Q: What surface of the target does the binder cover?

A: The target is a retron-type reverse transcriptase from Pseudomonadota, possibly just one domain of it. The binder, a nanobody, covers a mostly helical face rich in arginine. Nothing here is measured: the structures are predicted, and each effect comes from comparing modelled interfaces.

Q: These are the chains, numbered sequentially rather than by an antibody scheme.

Target: MVSPDAVKRFKVRVRELTGRNTGRSLEQLIQPLKRYLMGWKSYYGMNEWPSIMRELNGWIRRRLRSVLWKQWKTGSKRYKELRRRDVRKDLAARTVGSSHKQWRISNSPALSIALPNQLFIKLGLPEL

Starting nanobody: EVQLVESGGGLVQAGGSLRLSCVASGITLSKYNVAWYRQPPGNERDWVATIWFGELLYADSVKGRFTVSRDNAKNTLYLQMNSLEPEDTATYYCWDDNYDIWGQGTLVTVSS

Predicted complex (target, then binder):
């Protein structure tokens, strides 16, 4: 069973593994997570898909999205990256202009469209 | 079992209204990013509306005609669709970002 303390430790460890993110691509951020996530899944996982595992998967995606938003840094770069990923002009402009911090932006509609779950799966992020 | 179940679709004449429901079970709908998408026949799934931090966000094609809302007591997301046009014909899906789950969809057909 997954305790609240286990969830807290999980989030701390994922932050550590993704904390040195300057200059790292999304693929490079995912690589150290692979071993940790597979080990965590093996220890806590059954052949079930409980809601806590889905919540943690969502949290990991938000963490990675927030890292990329930070890496893009400037409004111009952020707008260009959103547009390249098929985010409509009005939504991209609104999101870039919002001045919300990375964590709040990480689950915005713009970021959900730009960095979808399928992208993370394609790049090798394990699902818990 | 975790699932989202859409309902309320059907055949309606242009100018009509429908209200879609999406009931979540096995989870509580996330409070930060829940959305409606639609897939017109032969086309890709396309974003319709999102509730994000209490903000209601809409695709330009549905602004002023559609209203997204939720009822937390019933764990349900709604889409009120007014002034329907034949171009609104699609299978409508609800989606929860936190859990990355989709419903099976509900078909809306708008006839001329």
């Amino acid at each position: 069973m997954v305790s609240p303390d286990a969830v807290k430790r999980f989030k701390v460890r994922v932050r550590e593994l993704t904390g040195r993110n300057t200059g790292r691509s999304l693929e490079q951020l995912i690589q150290p997570l692979k071993r940790y996530l597979m080990g965590w899944k093996s220890y806590y996982g059954m052949n079930e898909w409980p809601s806590i595992m889905r919540e943690l998967n969502g949290w990991i995606r938000r963490r990675l999205r927030s890292v990329l938003w930070k890496q893009w840094k400037t409004g111009s770069k952020r707008y260009k990256e959103l547009r390249r990923r098929d985010v409509r002009k009005d939504l991209a402009a609104r999101t870039v202009g919002s001045s919300h911090k990375q964590w709040r932006i990480s689950n915005s509609p713009a970021l959900s469209i730009a960095l979808p779950n399928q992208l993370f799966i394609k790049l090798g992020l394990p699902e818990l | 079992e975790v699932q989202l179940v859409e309902s309320g679709g059907g055949l309606v004449q242009a100018g009509g209204s429908l209200r879609l429901s999406c009931v979540a079970s096995g989870i509580t709908l996330s409070k930060y990013n829940v959305a409606w998408y639609r897939q017109p026949p032969g086309n890709e799934r396309d974003w319709v509306a999102t509730i994000w931090f209490g903000e209601l966000l809409y695709a330009d094609s549905v602004k002023g005609r559609f209203t997204v809302s939720r009822d937390n007591a019933k764990n349900t997301l709604y889409l009120q669709m007014n002034s329907l046009e034949p171009e609104d014909t699609a299978t409508y899906y609800c989606w929860d970002d936190n859990y990355d789950i989709w419903g099976q969809g509900t078909l809306v057909t708008v006839s001329s």

The starting nanobody is the current lead, and every replacement is made in the binder. What do Thr50→Asp and Phe53→Trp in CDR2 do?

A: Computed binding goes down sharply, and the candidate has no reliable pose. In the current lead, Thr50 rests on target Pro109 and Phe53 on target Arg104. A charge beside proline or a larger ring may fit poorly.

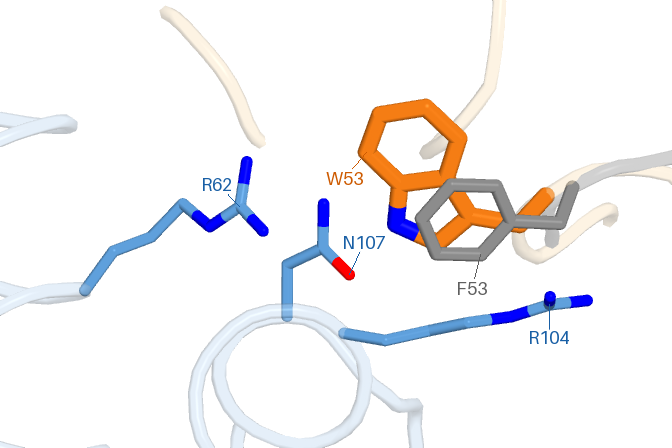
Phe53→Trp laid onto the earlier pose near target Arg62, Arg104 and Asn107, with the old side chain gray, the new orange and the target blue. Here and below, any dashes link polar atoms that lie close in one sampled model; only those that persist from model to model count as bonds in the text.

Q: What about Tyr32→Asp in CDR1, with Asn98→Gly and Tyr99→Glu in CDR3?

A: The calculation strongly disfavors them and cannot place the binder with confidence. Tyr99 ordinarily lies against target Arg54 and hydrogen-bonds to target Glu55. Glutamate removes the ring and could repel that acid.

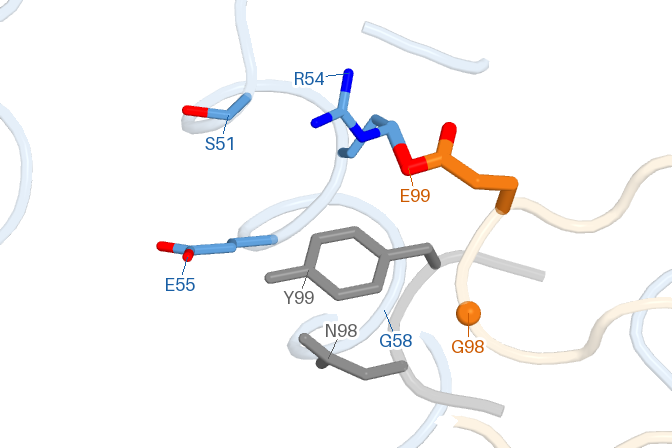
Tyr99→Glu and Asn98→Gly beside target Arg54, Glu55 and Gly58.

Q: And Asn33→Lys in CDR1 with Trp52→Arg in CDR2?

A: Computed binding falls steeply, leaving the pose uncertain. Asn33 normally hydrogen-bonds to target Asn107 and Ser112, while Trp52 nestles among target His100, Arg104, Ile105 and Asn107 through Pro109. Added positive charges plausibly suit this basic face badly.

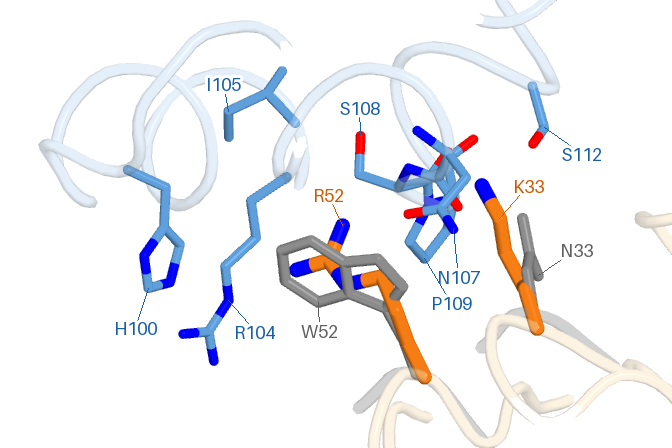
Trp52→Arg and Asn33→Lys laid onto the earlier pose near target Arg104, Asn107, Pro109 and Ser112.

Q: How does Trp52→Val fare with Asp97→Glu in CDR3?

A: It is heavily disfavored by the calculation, with no dependable pose. Valine cannot span the surface tryptophan covers, and glutamate lengthens the side chain that forms a salt bridge with target Arg65. Either could be responsible.

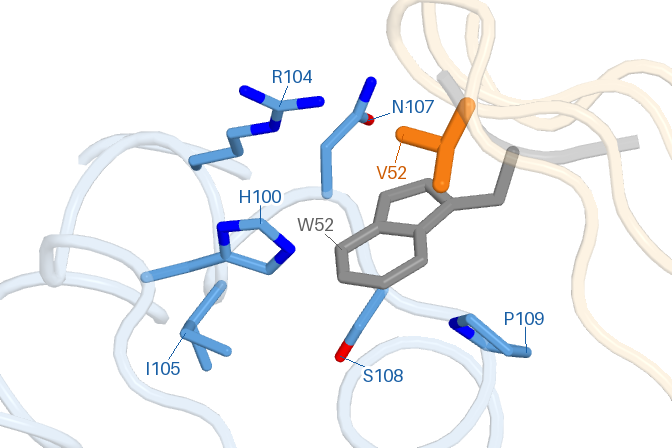
Trp52→Val among target His100, Arg104, Ile105 and Pro109.

Q: What happens with Tyr32→Arg, Asp97→Trp and CDR3's Asp100→Asn?

A: Computed binding drops a long way, and no convincing complex forms. The candidate removes acids beside target Arg65 and Arg61 and adds a positive charge near target Arg62, probably a poor electrostatic match.

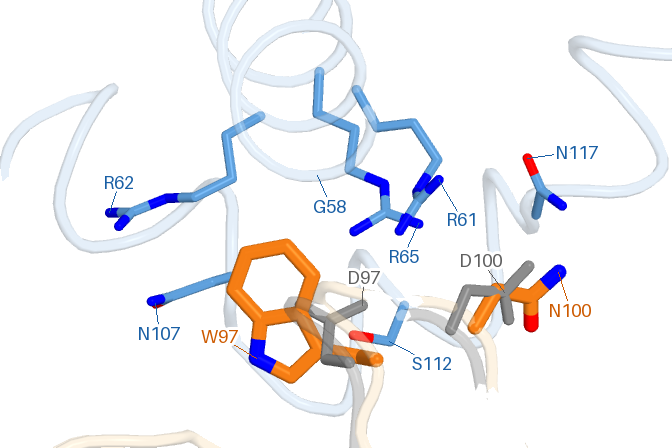
Asp97→Trp and Asp100→Asn laid onto the earlier pose near target Arg61, Arg65 and Asn117.

Q: What of Tyr32→Asp, Phe53→Glu and Asn98→Asp?

A: The calculation disfavors them by a wide margin, and the placement is doubtful. In the current lead, Tyr32 grazes target Arg62, Phe53 leans on target Arg104, and Asn98's backbone bonds to target Arg61. Acids seem reasonable near arginines, so these contacts leave the result unexplained.

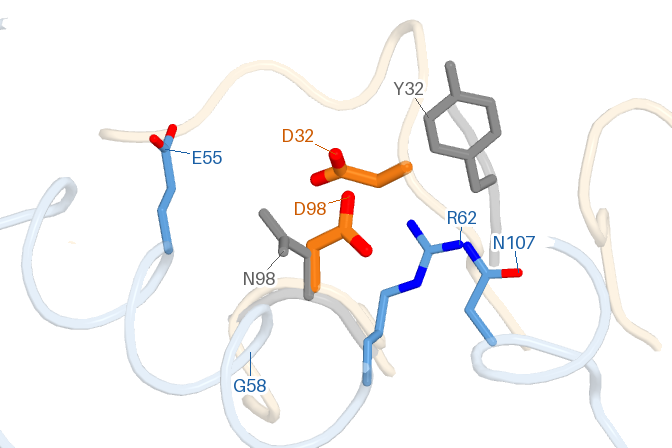
Asn98→Asp and Tyr32→Asp laid onto the earlier pose near target Glu55, Arg62 and Asn107.

Q: And Tyr32→Gly with Asn33→Trp?

A: Computed binding goes far down, without a trustworthy pose. Tryptophan may be too large for Asn33's place by target Asn107 and Ser112, and glycine may loosen the loop.

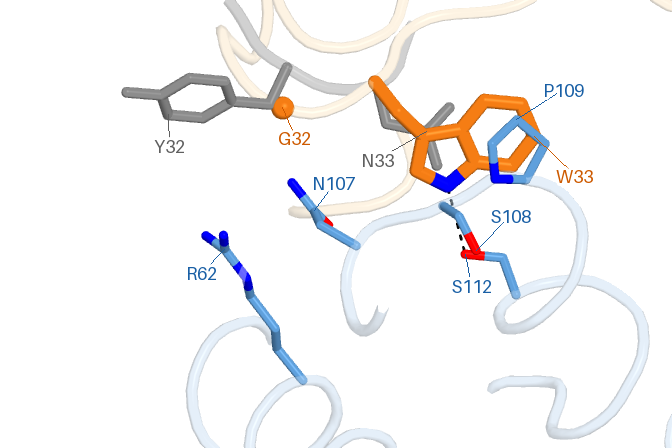
Asn33→Trp and Tyr32→Gly near target Asn107, Pro109 and Ser112.

Q: How do Asn33→Asp, Asn98→Arg and Asp100→His do?

A: They are strongly disfavored by the calculation, which finds no settled arrangement. Arginine at 98 might repel target Arg61, and the other replacements alter hydrogen-bond partners of target Asn107, Ser112 and Asn117.

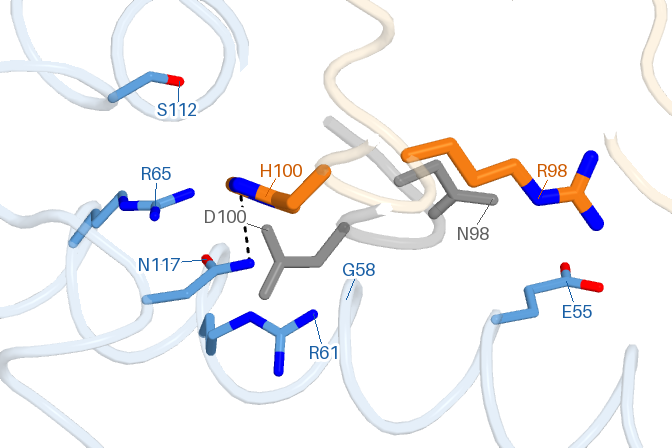
Asp100→His and Asn98→Arg near target Glu55, Arg61 and Asn117.

Q: What about the CDR2 pair Glu55→Leu and Leu57→Tyr?

A: Computed binding goes down greatly, and the pose is unresolved. In the current lead, binder Glu55 only brushes target Arg94, and Leu57 sits on target Pro109. Even with little contact, the acid may help through longer-range attraction.

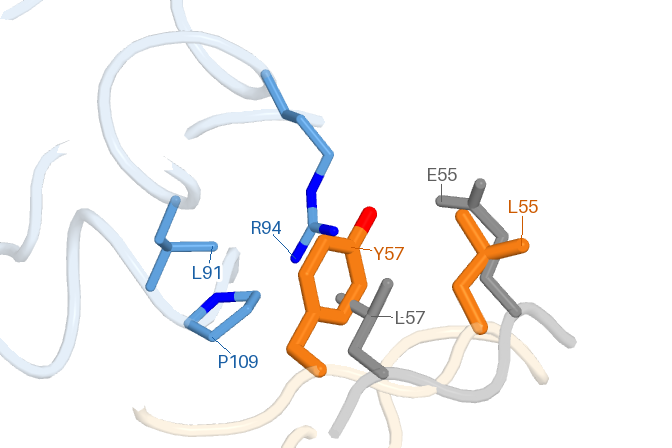
Leu57→Tyr and Glu55→Leu near target Leu91, Arg94 and Pro109.

Q: And Glu55→Leu with Asn98→Asp?

A: The calculation strongly disfavors this pair too, offering no firm pose. Losing the acid near target Arg94 is again a suspect, but so is adding one at 98, near the target's own Glu55.

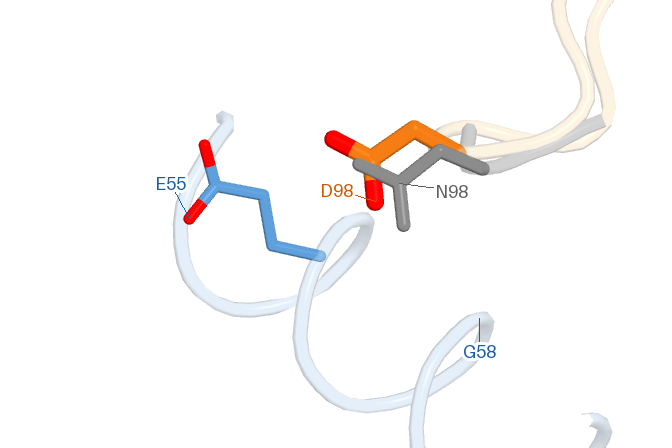
Asn98→Asp laid onto the earlier pose beside target Glu55 and Gly58.

Q: What do Leu57→Tyr, Asp100→Asn and CDR3's Ile101→Tyr give?

A: Computed binding goes down. Tyr57 extends from target Pro109 to Leu91 and Arg94. Asn100 keeps the hydrogen bond to target Asn117 and removes a like charge near target Glu127, but leaves target Arg61. Tyr101 finds no lasting partner, and Tyr99 loses its bond to target Glu55. The CDR3 losses may outweigh the gains.

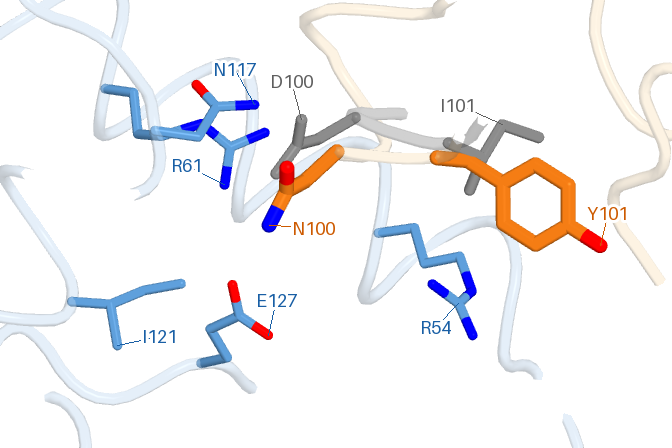
Asp100→Asn and Ile101→Tyr near target Arg54, Arg61, Asn117 and Glu127.

Q: How about Phe53→Leu with Asn98→Lys?

A: The calculation disfavors them, so the starting nanobody remains the current lead. Leu53 still touches target Arg104, and Lys98 gains a salt bridge with target Glu55. However, the backbone bonds from binder 97 and 98 to target Arg61 disappear, as does Tyr99's bond to target Glu55. The new bridge may come at its neighbors' expense.

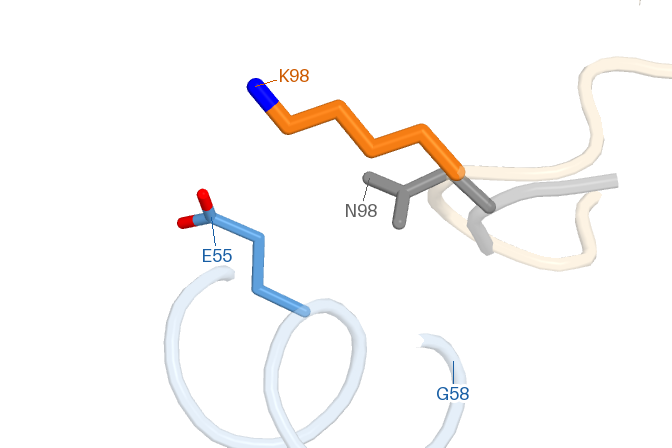
Asn98→Lys beside target Glu55 and Gly58.

Q: What comes of Tyr32→Asn with Asn33→His?

A: Computed binding goes up sharply, and this candidate becomes the current lead. His33 trades hydrogen bonds with target Asn107 and Ser112 for packing on target Pro109, while Asn32 stays peripheral. Binder Leu57 reaches target Leu91, and Asp97 bonds to target Ser112, though Trp95 leaves that serine. A compact ring on proline may seat the binder better, but neither replacement is tested alone.

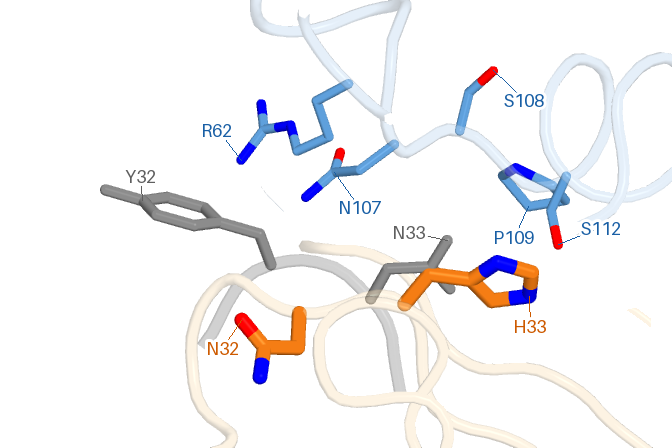
Asn33→His and Tyr32→Asn near target Asn107, Pro109 and Ser112.

Q: On that background, what about Leu57→Glu, Asp97→Gln and Asn98→Asp?

A: The calculation favors them, and all are carried forward. Glu57 keeps leucine's packing on target Leu91 and Pro109 and adds a salt bridge to target Arg94, so its carbon stem and charged tip both find partners. Gln97 gives up the bridge to target Arg65 but hydrogen-bonds to target Asn107 and Ser112. Asp98 loses the backbone bond to target Arg61, while framework Trp47 settles onto target Leu91 and Pro109. The credit cannot be divided.

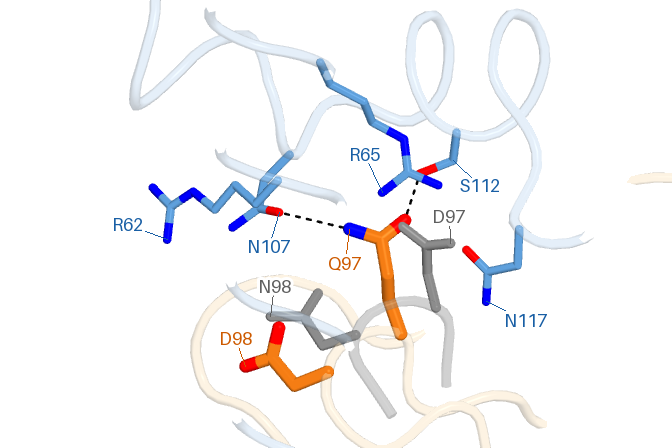
Asp97→Gln and Asn98→Asp near target Arg65, Asn107 and Ser112.

Q: And Glu57→Asp, its CDR2 neighbor Tyr58→Lys, and Asp98→Pro?

A: Computed binding drops steeply, so the current lead stays. Asp57 bridges to target Arg88 and Arg94, but approaches target Asp90 and loses the packing on target Leu91 and Pro109, as does Trp47. Lys58 has no stable contact, and Pro98 makes only glancing ones. Extra salt bridges apparently cannot compensate for uncovering the nonpolar patch.

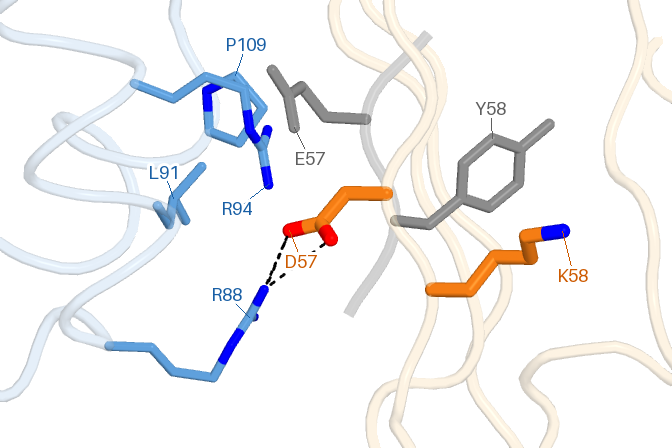
Glu57→Asp and Tyr58→Lys near target Arg88, Leu91, Arg94 and Pro109.

Q: What do CDR1's Ile27→Phe and CDR2's Phe53→Asp do?

A: Computed binding goes up, making this the current lead. Where Phe53 rested against target Arg62, Arg104 and Asn107, Asp53 forms a salt bridge with Arg62, a backbone bond to Arg104 and a hydrogen bond to Asn107. Framework Asp46 also pairs with target Arg88. Ile27 only skimmed target Ser51 and Phe27 has no consistent contact, so aspartate is the likelier contributor.

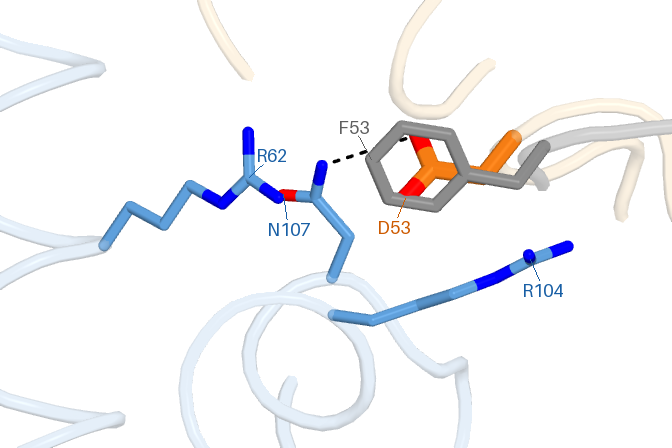
Phe53→Asp among target Arg62, Arg104 and Asn107.

Q: How do Glu57→Trp, Asp98→Tyr and Tyr99→Glu fare?

A: They are disfavored by the calculation and not kept. Trp57 lies on target Leu91, Arg94 and Thr95, but loses the salt bridge and the contact with target Pro109. Tyr98 meets target Arg54 in place of a backbone bond to target Arg61. Glu99 surrenders tyrosine's packing and hydrogen bonds around target Arg54 and Glu55. The new rings seem not to repay these losses.

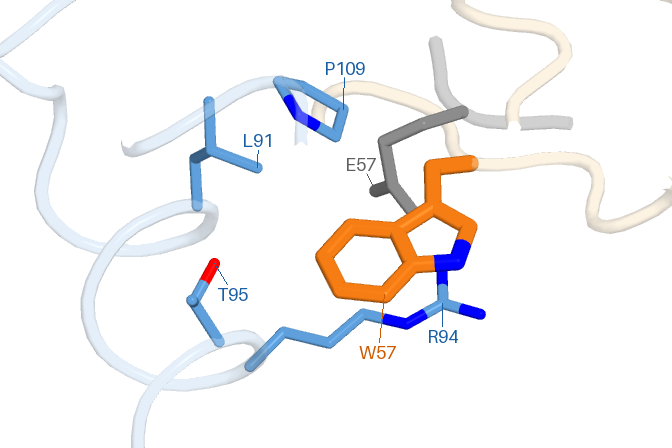
Glu57→Trp near target Leu91, Arg94, Thr95 and Pro109.

Q: Which design is best overall?

A: The one carrying Ile27→Phe, Tyr32→Asn, Asn33→His, Phe53→Asp, Leu57→Glu, Asp97→Gln and Asn98→Asp. Its computed binding is far above the start's, and its interface is predicted with confidence.

Final nanobody: EVQLVESGGGLVQAGGSLRLSCVASGFTLSKNHVAWYRQPPGNERDWVATIWDGELEYADSVKGRFTVSRDNAKNTLYLQMNSLEPEDTATYYCWDQDYDIWGQGTLVTVSS

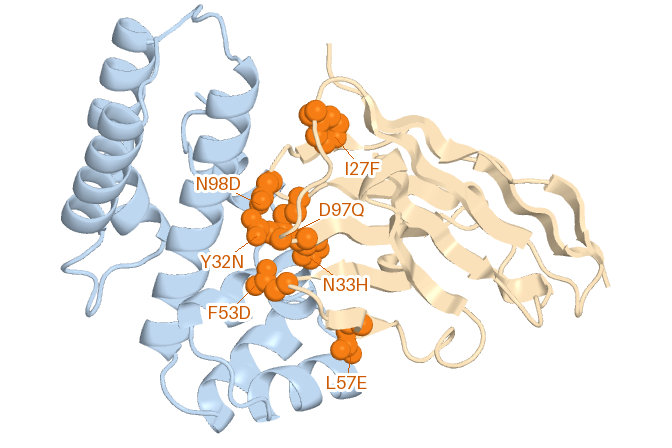
The final complex, with the target pale blue, the binder pale orange and side chains that differ from the start as orange spheres.

Q: What does this target want from a binder?

A: The predictions favor a packed center bordered by well-placed acids. Binder Trp52 fills the site around target Ile105 and Asn107, while His33, Trp47 and Thr50 cover target Pro109. Around them, binder Asp53 pairs with target Arg62, binder Glu55 with target Arg104, and binder Glu57, long enough to pack as well, with target Arg94. In CDR3, the favored design has polar Gln97 at target Ser112, Asp100 at target Asn117, backbone bonds to target Arg61, and aromatic Tyr99 against target Arg54 and Glu55.

The calculation disfavors every candidate that adds lysine or arginine, replaces Trp52 or Tyr99, or removes the acid at binder 55 or 100. Those replacements always come with others, so each warning is an inference. More broadly, the predictions argue against gaining a salt bridge at the cost of existing packing and hydrogen bonds on neighboring residues.